# Flavin reductase family protein (Emcibacteraceae): working through a 91-residue minibinder

Target, a flavin reductase family protein from Emcibacteraceae: MMEKALAGAMRRYASSVSVVSCRDRDGNCYAVTATAVSSVSFDPPSMLVCLNRKTALADVLVKVEEFAINFLNSNQVAVSNDCAGGRKAGERVEAENWNMEGDGTPTLKGAQAVILCRRTENHTYGSHEIFIGDVVDVEIEEKVDPLIYLNGQYGTFSPFPAAE

Starting binder: SAYDKLSKKDKKKYKKSKKRRKRIRKALVEKGIDLDELNEFGFDVSFNQYDDDTAYSKFKEYGVTKEDIKWVKEFINEVGPELAYELVVEN

Modelled complex:
């Protein structure tokens, strides 16, 4: 069957783990773990994220304009698990792990990168909503140490030894 | 439906697992996992990030057996996390 074949192919596809975050008009914060994240273009600088429509964040993001994509550090498995259903939606964003003061988009402390986006498009396909946003700010950590998802497991990246 | 997308072999495996699937859903809830916010990624890593013994140790107090753990990990890997999530969590 095509579904089983695709699932098998995707088991071999390594992804960086991200958490998508936003704030609704009432000030409530949302965060959801996602691996379907890609750059789109540099003209303009833009990102794509594909989210399951059942999540509260997907419902909010069709209404609000600003969201952040937080690339996780290899030491942030707990944040990934919490934002993938291990913690209730309203409890995921909290002051220990998140910059959440004021009325801006919450951002993850210690992330590999934080990409702040303004949503310009969204499109429903099947069970998912595709969001495209223009990049309005970027923060990066100097050390590259991403959290990876592959074959149902978390891991990290280990490059080949450098040539001289 | 998600069921109709299964192979004949996987349909038989799924039909025989009703009590097992119920134990797994109950254990997720009792462990504090929000089923309304759980997605296919979260379902997958709840079991597959661990070896069988470690996954069992995390869920045994909520009534799952070692066989339940082995079953759910195998089912996710056979049909993929998206179909497995829909069939075990949504049903």
């Amino acid at each position: 069957m095509m579904e089983k074949a695709l699932a098998g192919a995707m088991r071999r596809y390594a992804s960086s783990v991200s958490v998508v975050s936003c704030r609704d008009r009432d000030g409530n914060c949302y965060a959801v773990t996602a691996t379907a994240v890609s750059s789109v273009s540099f003209d303009p600088p833009s990102m794509l994220v594909c989210l399951n429509r059942k999540t509260a964040l997907a419902d909010v993001l069709v209404k609000v304009e600003e969201f952040a994509i937080n690339f996780l550090n290899s030491n942030q498995v707990a944040v990934s698990n919490d934002c993938a259903g291990g913690r209730k939606a309203g409890e995921r964003v909290e002051a220990e792990n998140w910059n959440m003061e004021g009325d801006g988009t919450p951002t993850l402390k210690g992330a590999q990168a934080v990409i702040l986006c303004r949503r310009t498009e969204n499109h429903t396909y099947g069970s998912h909503e595709i969001f495209i946003g223009d990049v309005v700010d970027v923060e990066i950590e100097e050390k590259v140490d991403p959290l990876i998802y592959l074959n149902g497991q978390y891991g990290t990246f280990s490059p080949f030894p450098a040539a001289e | 439906s998600a069921y109709d997308k299964l192979s004949k072999k996987d349909k038989k495996k799924y039909k025989k697992s009703k009590k097992r699937r119920k134990r797994i859903r109950k254990a997720l809830v009792e462990k504090g996992i929000d089923l309304d916010e759980l997605n296919e990624f979260g379902f997958d890593v709840s079991f597959n990030q661990y070896d069988d013994d470690t996954a069992y140790s995390k869920f045994k107090e909520y009534g799952v057996t070692k066989e339940d753990i082995k079953w759910v990990k195998e089912f996710i890997n056979e049909v993929g996390p998206e179909l497995a999530y829909e069939l075990v969590v949504e049903n």

Every structure and every outcome below comes from computation, not from the bench, so read each effect on binding as a model's prediction.

## Ile76→Met, Pro81→Ser

This design edits helix 4 (Ile76→Met) and helix 5 (Pro81→Ser) of the binder, and its predicted affinity is lower than the starting design's. Ile76 only grazes the target's Arg11, and Met76 does the same. Pro81 also has a marginal contact with Arg11, which Ser81 loses. Nearby, binder Asn77 loses its hydrogen bond to Arg11 and Leu83 stops packing on the target's Glu3. Those neighboring losses fit the result better than anything the new side chains do. The starting design stays the parent sequence.

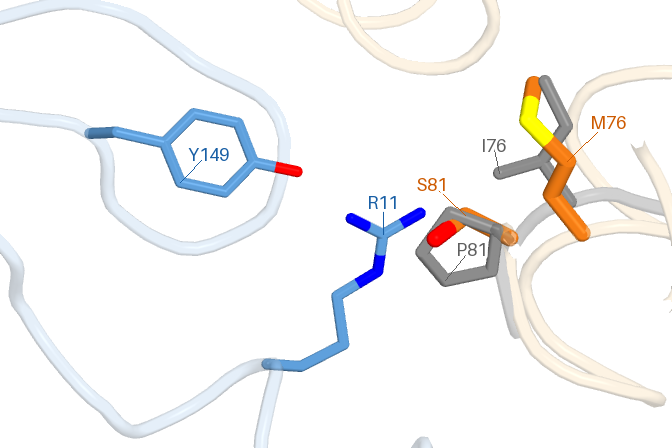
Close-up of Pro81→Ser and Ile76→Met near the target's Arg11 and Tyr149, with the old side chains gray, the new ones orange and the target's residues blue. In every panel, a dashed line is a polar contact in that particular model; the text goes by what most predictions agree on, which may be fewer bonds.

## Glu37→Gln, Leu38→Val, Asn77→Gln

Two loop edits, Glu37→Gln and Leu38→Val, join Asn77→Gln on helix 4, and together they are predicted to diminish binding. Glu37 makes a salt bridge with the target's Arg92, packs on Ala89 and Arg92, and bonds to the backbone of Ala56. Gln37 keeps the Ala56 bond and the Ala89 packing, but a neutral side chain cannot form a salt bridge, which probably hurts. Val38 packs on the target's Gly85, and Gln77 still bonds to Arg11. The parent sequence is unchanged.

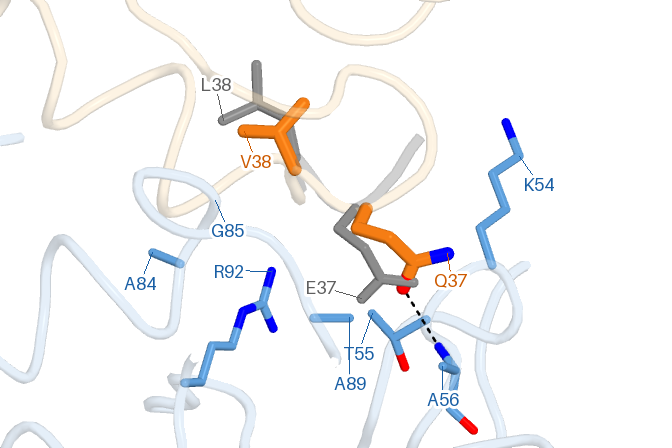
Close-up of Glu37→Gln and Leu38→Val, with the target's Lys54, Thr55, Ala56, Ala84, Gly85, Ala89 and Arg92.

## Glu40→Arg, Gly42→Met, Glu78→Tyr

Here Glu40→Arg and Gly42→Met fall on helix 2 and Glu78→Tyr on helix 4. Predicted affinity is much lower. In the parent sequence, Glu40 hydrogen-bonds to the target's Asn52 and His128, while Gly42 and Glu78 have only slight contacts with Ala84 and Lys4. The model does not settle on a reliable placement for this design, so there are no new contacts to interpret and no way to say which edit matters most. None is kept.

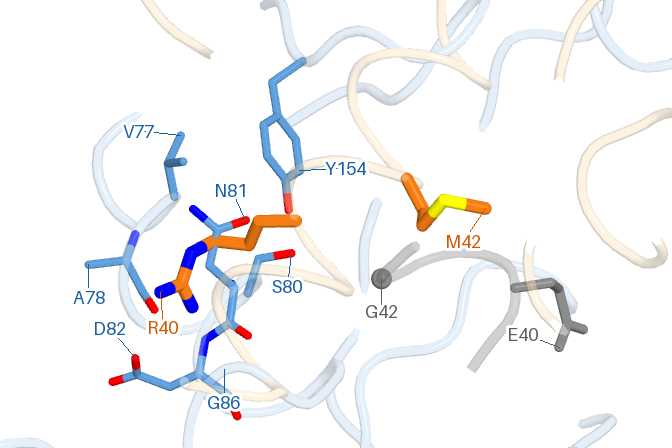
Close-up of Glu40→Arg and Gly42→Met, laid onto the earlier design's pose, with the target's Val77, Ala78, Ser80, Asn81, Asp82, Gly86 and Tyr154.

## Ser7→Ala, Tyr50→Leu, Ile76→Lys, Glu90→Arg

Three loop edits (Ser7→Ala, Tyr50→Leu, Glu90→Arg) are combined with Ile76→Lys on helix 4, and the set is predicted to diminish binding severely. Again the modelled pose is too uncertain to read. Before the edits, Glu90 forms a salt bridge with the target's Lys54, and Ile76 lies beside Arg11. Both replacements bring positive charge towards a positive residue, so repulsion is a reasonable suspicion, though not one this design can isolate. The parent sequence stands.

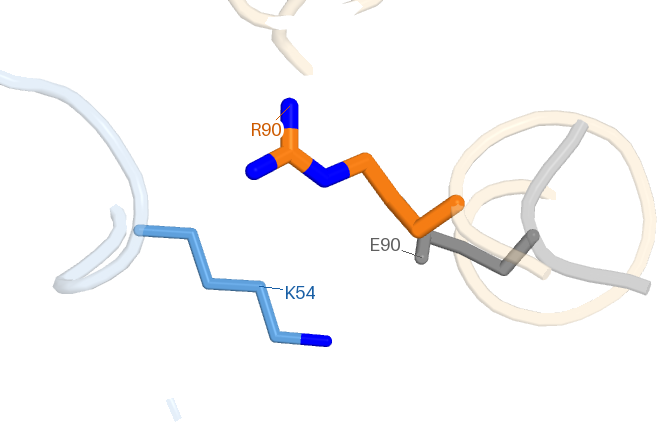
Close-up of Glu90→Arg beside the target's Lys54.

## Glu40→Arg, Asn48→Ser, Glu78→Val, Glu90→Met

With Glu40→Arg and Asn48→Ser on helix 2, Glu78→Val on helix 4 and Glu90→Met in the C-terminal loop, predicted affinity drops below the parent's. Arg40 loses the hydrogen bonds to the target's Asn52 and His128, and Met90, having no charge, loses the salt bridge with Lys54. Ser48 still packs on Gly152, and Val78 touches Lys4 as lightly as Glu78 did. A new salt bridge between binder Lys5 and the target's Glu3 does not make up for the losses. The edits are dropped.

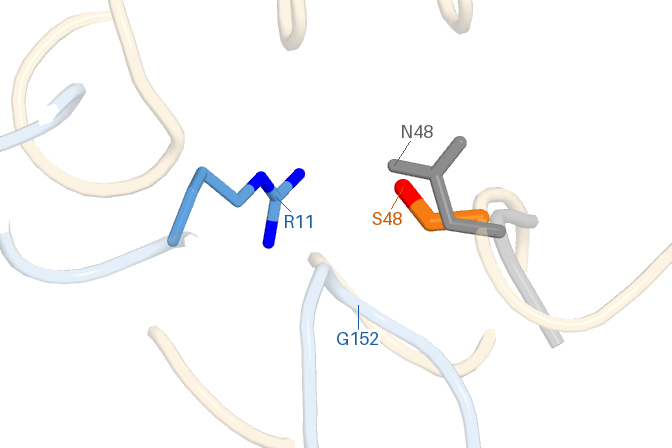
Close-up of Asn48→Ser with the target's Arg11 and Gly152.

## Glu37→Asp, Asn48→Phe, Glu78→Asp

This design shortens two acids, Glu37→Asp in the loop and Glu78→Asp on helix 4, and adds an aromatic, Asn48→Phe, on helix 2. It is predicted to boost binding, so all three edits carry forward. Asp37 keeps the salt bridge with the target's Arg92 and also packs on Thr55. Phe48 packs on Arg11 as well as Gly152, and Asp78 gains a salt bridge with Lys4. Binder Asp34 now pairs with Arg92 too. More opposite-charge pairing and a larger surface at 48 plausibly help, but the edits' shares can't be separated.

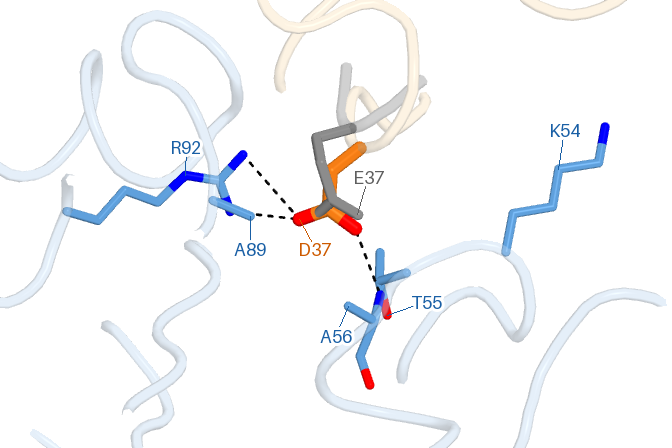
Close-up of Glu37→Asp with the target's Lys54, Thr55, Ala56, Ala89 and Arg92.

## Glu40→Met, Asp44→Tyr

Both edits, Glu40→Met and Asp44→Tyr, replace acids on helix 2, and predicted affinity falls a long way. Glu40 bonds to the target's Asn52 and His128; Asp44 makes a salt bridge with Arg11 and a hydrogen bond to Tyr149. Neither new side chain carries a charge, so the Arg11 pairing cannot survive, which likely contributes. The modelled pose is unreliable, so the new contacts remain unknown. The parent sequence keeps both acids.

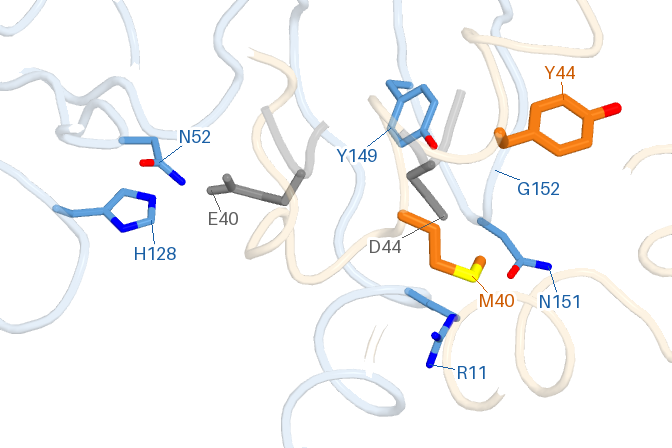
Close-up of Asp44→Tyr and Glu40→Met, with the target's Arg11, Asn52, His128, Tyr149, Asn151 and Gly152.

## Val29→Glu, Glu30→Lys, Val45→Ala, Ser46→Leu

Val29→Glu and Glu30→Lys sit on helix 1, Val45→Ala and Ser46→Leu on helix 2. Predicted affinity is higher, and the four edits join the parent sequence. Positions 29, 30 and 46 have no steady target contact before or after. Ala45 still packs on the target's Tyr149 and gains a backbone hydrogen bond to it, perhaps because the smaller side chain allows a closer approach. Binder Asn39 also picks up bonds to Thr33 and Ala84.

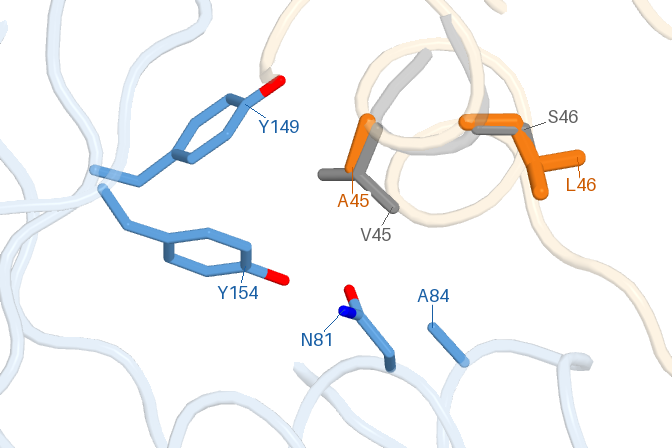
Close-up of Val45→Ala and Ser46→Leu with the target's Asn81, Ala84, Tyr149 and Tyr154.

## Asp78→Glu, Leu83→Ile

Asp78→Glu on helix 4 and Leu83→Ile on helix 5 leave predicted affinity essentially unchanged. Glu78 keeps the salt bridge with the target's Lys4 and adds some packing against it, while Ile83 packs on Glu3 just as Leu83 does. Charge is preserved at one site and greasy bulk at the other, which fits the flat result. The parent sequence retains Asp78 and Leu83.

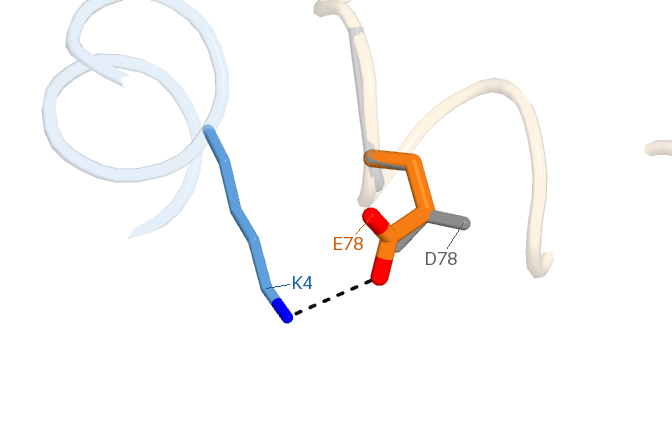
Close-up of Asp78→Glu beside the target's Lys4.

## Tyr85→Leu, Val89→Leu

Both edits, Tyr85→Leu and Val89→Leu, are on helix 5, near the target's Lys54. The pair is predicted to boost binding and is carried forward. The contacts don't explain why. Tyr85 hydrogen-bonds to and packs on Lys54, whereas Leu85 only brushes it, as does Leu89. Binder Glu90 loses its salt bridge with the same lysine. The one local gain is a backbone hydrogen bond from binder Leu38 to Lys54.

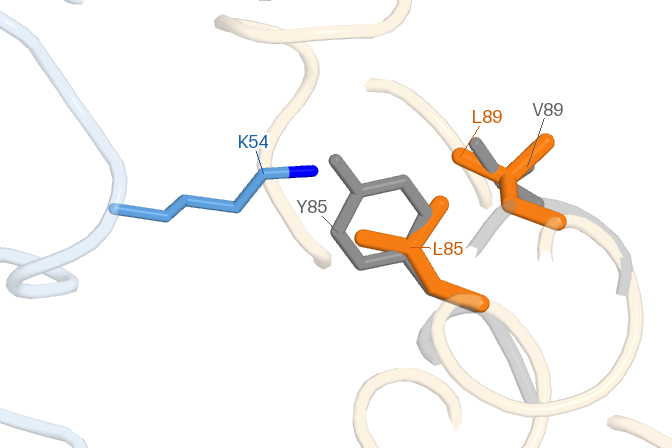
Close-up of Tyr85→Leu and Val89→Leu around the target's Lys54.

## Asp10→Gln, Glu40→Gln, Gln49→Gly, Leu83→Ala

Spread over helix 1 (Asp10→Gln), helix 2 (Glu40→Gln, Gln49→Gly) and helix 5 (Leu83→Ala), these edits bring a large predicted loss of affinity. Gln40 keeps the bonds to the target's Asn52 and His128, and Gln10 packs on Met1. Gly49, with no side chain, loses the hydrogen bond to Asn81 and the packing on Tyr154. Ala83 is too small to hold the contact with Glu3. Those two truncations are the likeliest culprits. The parent sequence is kept.

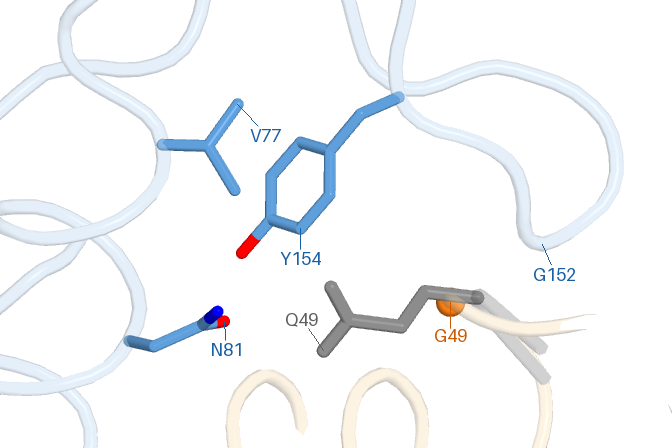
Close-up of Gln49→Gly with the target's Val77, Asn81, Gly152 and Tyr154.

## Lys31→Met, Asp37→Glu, Ala45→Val

Lys31→Met on helix 1 comes with Asp37→Glu in the loop and Ala45→Val on helix 2, and the design is predicted to diminish binding. Glu37 still bonds to the target's Ala56 backbone but loses the salt bridge with Arg92, as does binder Asp34. Val45 packs on Tyr149 and Tyr154, yet the backbone bond to Tyr149 disappears. Residue 31 has no steady contact either way. Weaker charge pairing at Arg92 is a sensible reading. Nothing is carried forward.

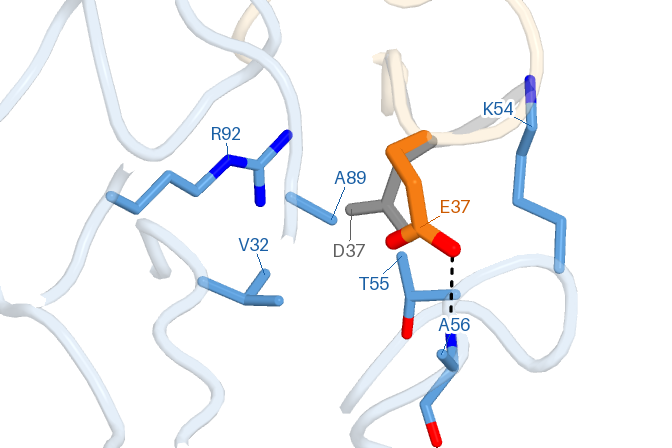
Close-up of Asp37→Glu with the target's Val32, Lys54, Thr55, Ala56, Ala89 and Arg92.

## Leu38→Trp, Asp78→Met, Gly80→Leu

The edits are Leu38→Trp in a loop, Asp78→Met on helix 4 and Gly80→Leu in the loop that follows. Predicted affinity is far lower, even though contacts are gained. Trp38 bonds to the backbone of the target's Ala84 and packs on Gly85, and Leu80 packs on Glu3, Leu6 and Ala7. Against that, uncharged Met78 gives up the salt bridge with Lys4, and binder Asn39 loses its backbone bond to Ala84. The added bulk may disturb the surrounding fit. The parent sequence is unchanged.

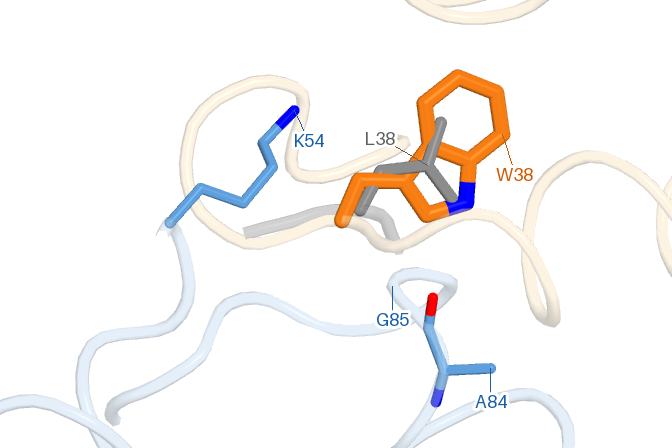
Close-up of Leu38→Trp with the target's Lys54, Ala84 and Gly85.

## Gly32→Gln, Glu40→Gly, Gly42→Phe, Gln49→Phe

Gly32→Gln is in a loop; Glu40→Gly, Gly42→Phe and Gln49→Phe are all on helix 2. The combination is predicted to diminish binding strongly. Gly40 cannot replace the side-chain bonds to the target's Asn52 and His128, and Phe49 loses the one to Asn81. Both new aromatics do pack, Phe42 on Asn81, Ala84, Gly85 and Gly86, and Phe49 on Gln153 and Tyr154. Extra packing apparently doesn't pay for the lost polar contacts. All four edits are discarded.

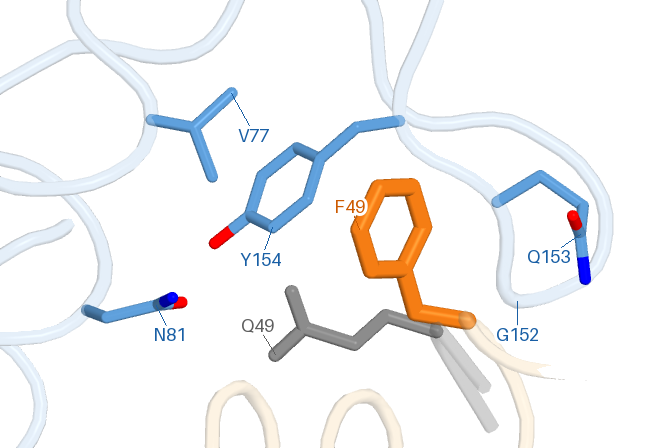
Close-up of Gln49→Phe with the target's Val77, Asn81, Gly152, Gln153 and Tyr154.

## Gly32→Ala, Asp37→Glu, Asp78→Glu, Glu82→Lys

Two loop edits (Gly32→Ala, Asp37→Glu) are joined by Asp78→Glu on helix 4 and Glu82→Lys on helix 5, and predicted affinity is much lower. This time Glu37 retains every contact Asp37 makes, including the salt bridge with the target's Arg92, and Glu78 still pairs with Lys4. The visible loss is at 82, where Lys82 gives up the hydrogen bond to Ser127. Reversing the charge there may be costly, but the contacts only partly account for so large a drop. The parent sequence stays.

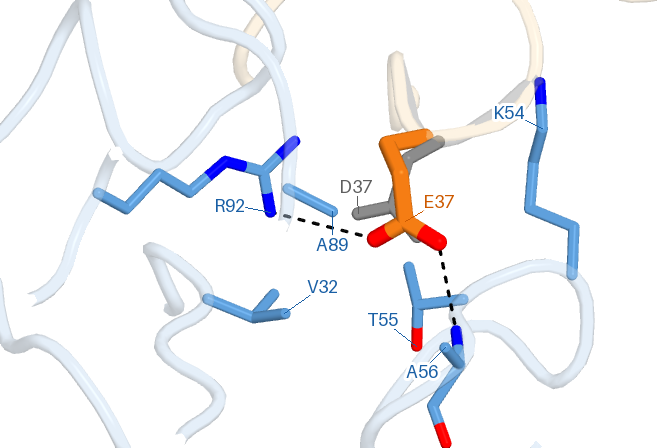
Close-up of Asp37→Glu with the target's Val32, Lys54, Thr55, Ala56, Ala89 and Arg92.

## Lys5→Leu, Glu82→Gln

Lys5→Leu, in the N-terminal loop, and Glu82→Gln, on helix 5, produce no real change in predicted affinity. Position 5 makes only glancing contact, with the target's Met1 before and Glu3 after. Gln82 loses the bond to Ser127 but lies lightly against Asn52, Ser127 and His128. A neutral side chain of similar size seems tolerable at 82 in this pairing. The edits are not adopted.

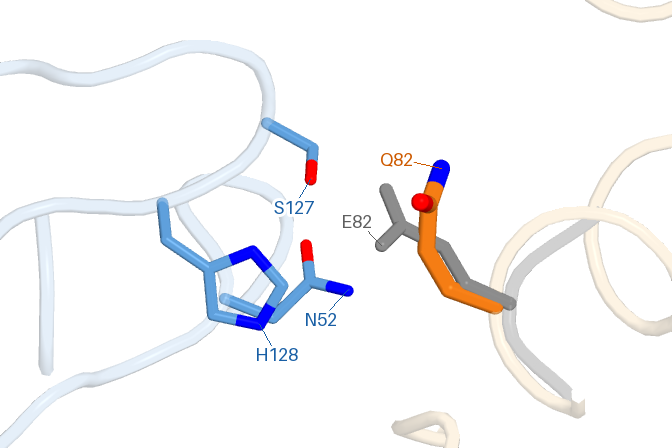
Close-up of Glu82→Gln with the target's Asn52, Ser127 and His128.

## Asp34→Glu, Asn39→His, Leu89→Val

Asp34→Glu and Asn39→His are loop edits, and Leu89→Val is on helix 5. Predicted affinity is lower. Glu34 keeps its bonds to the target's Gly85 and Ala89 but loses the salt bridge with Arg92. His39 packs on Asn52, Thr55 and Ala84, yet gives up the backbone bond to Ala84. Val89 no longer reaches Lys54. Less charge pairing at Arg92 probably matters, though the three edits can't be separated. The parent sequence holds.

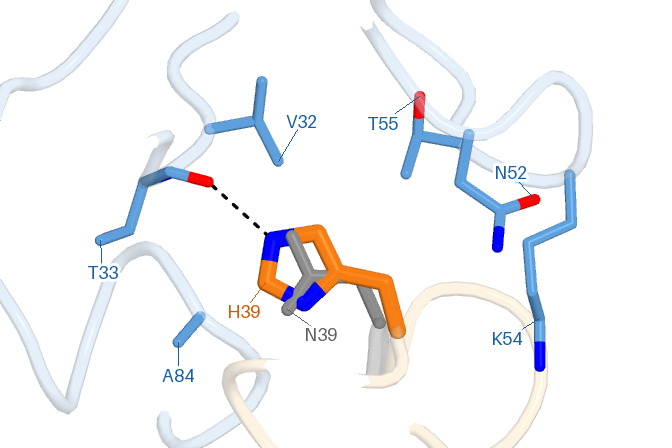
Close-up of Asn39→His with the target's Val32, Thr33, Asn52, Lys54, Thr55 and Ala84.

## The best design overall

The strongest prediction belongs to the design that took in Tyr85→Leu and Val89→Leu on top of the two earlier sets of accepted edits. Its predicted affinity is far higher than the starting design's.

Final binder: SAYDKLSKKDKKKYKKSKKRRKRIRKALEKKGIDLDDLNEFGFDALFFQYDDDTAYSKFKEYGVTKEDIKWVKEFINDVGPELALELVLEN

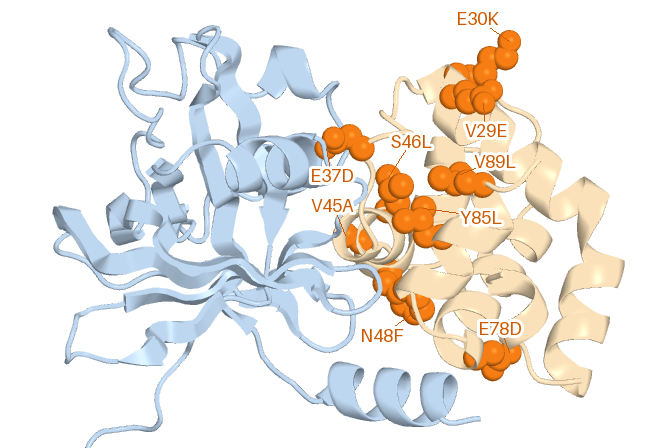
The whole final complex, with the target pale blue, the binder pale orange and the side chains that differ from the start shown as orange spheres.

## What this target wants from a binder

The predictions favor acids facing the target's basic residues: Asp34 and Asp37 towards Arg92, Asp44 towards Arg11, and Asp78 towards Lys4. At 37, the designs with Asp do better than those with Glu or Gln, but always alongside other edits. At 78, either acid can work, while designs with Tyr, Val or Met fare worse.

On helix 2, keep Glu40 for Asn52 and His128; every design that replaces it loses predicted affinity, even the one where Gln keeps both bonds. Keep Gln49 as well, since designs with Gly or Phe there do much worse. Phe41 supplies the aromatic packing on Val17, Thr33, Thr35, Tyr149 and Tyr154, and was never varied. A small Ala at 45 and a broad Phe at 48 both belong to sets that improve the prediction.

On helix 5, position 83 wants a greasy side chain such as Leu or Ile against Glu3. Position 82 seems to accept Glu or Gln, but Lys appears in a design that does far worse. Leu at 85 and 89 is favored as a pair, for reasons the contacts leave open.

Avoid trading charged or polar contacts for bulk, and be wary of positive charge at 40, 76, 82 and 90. Because every design combines edits, these are leanings, not isolated effects.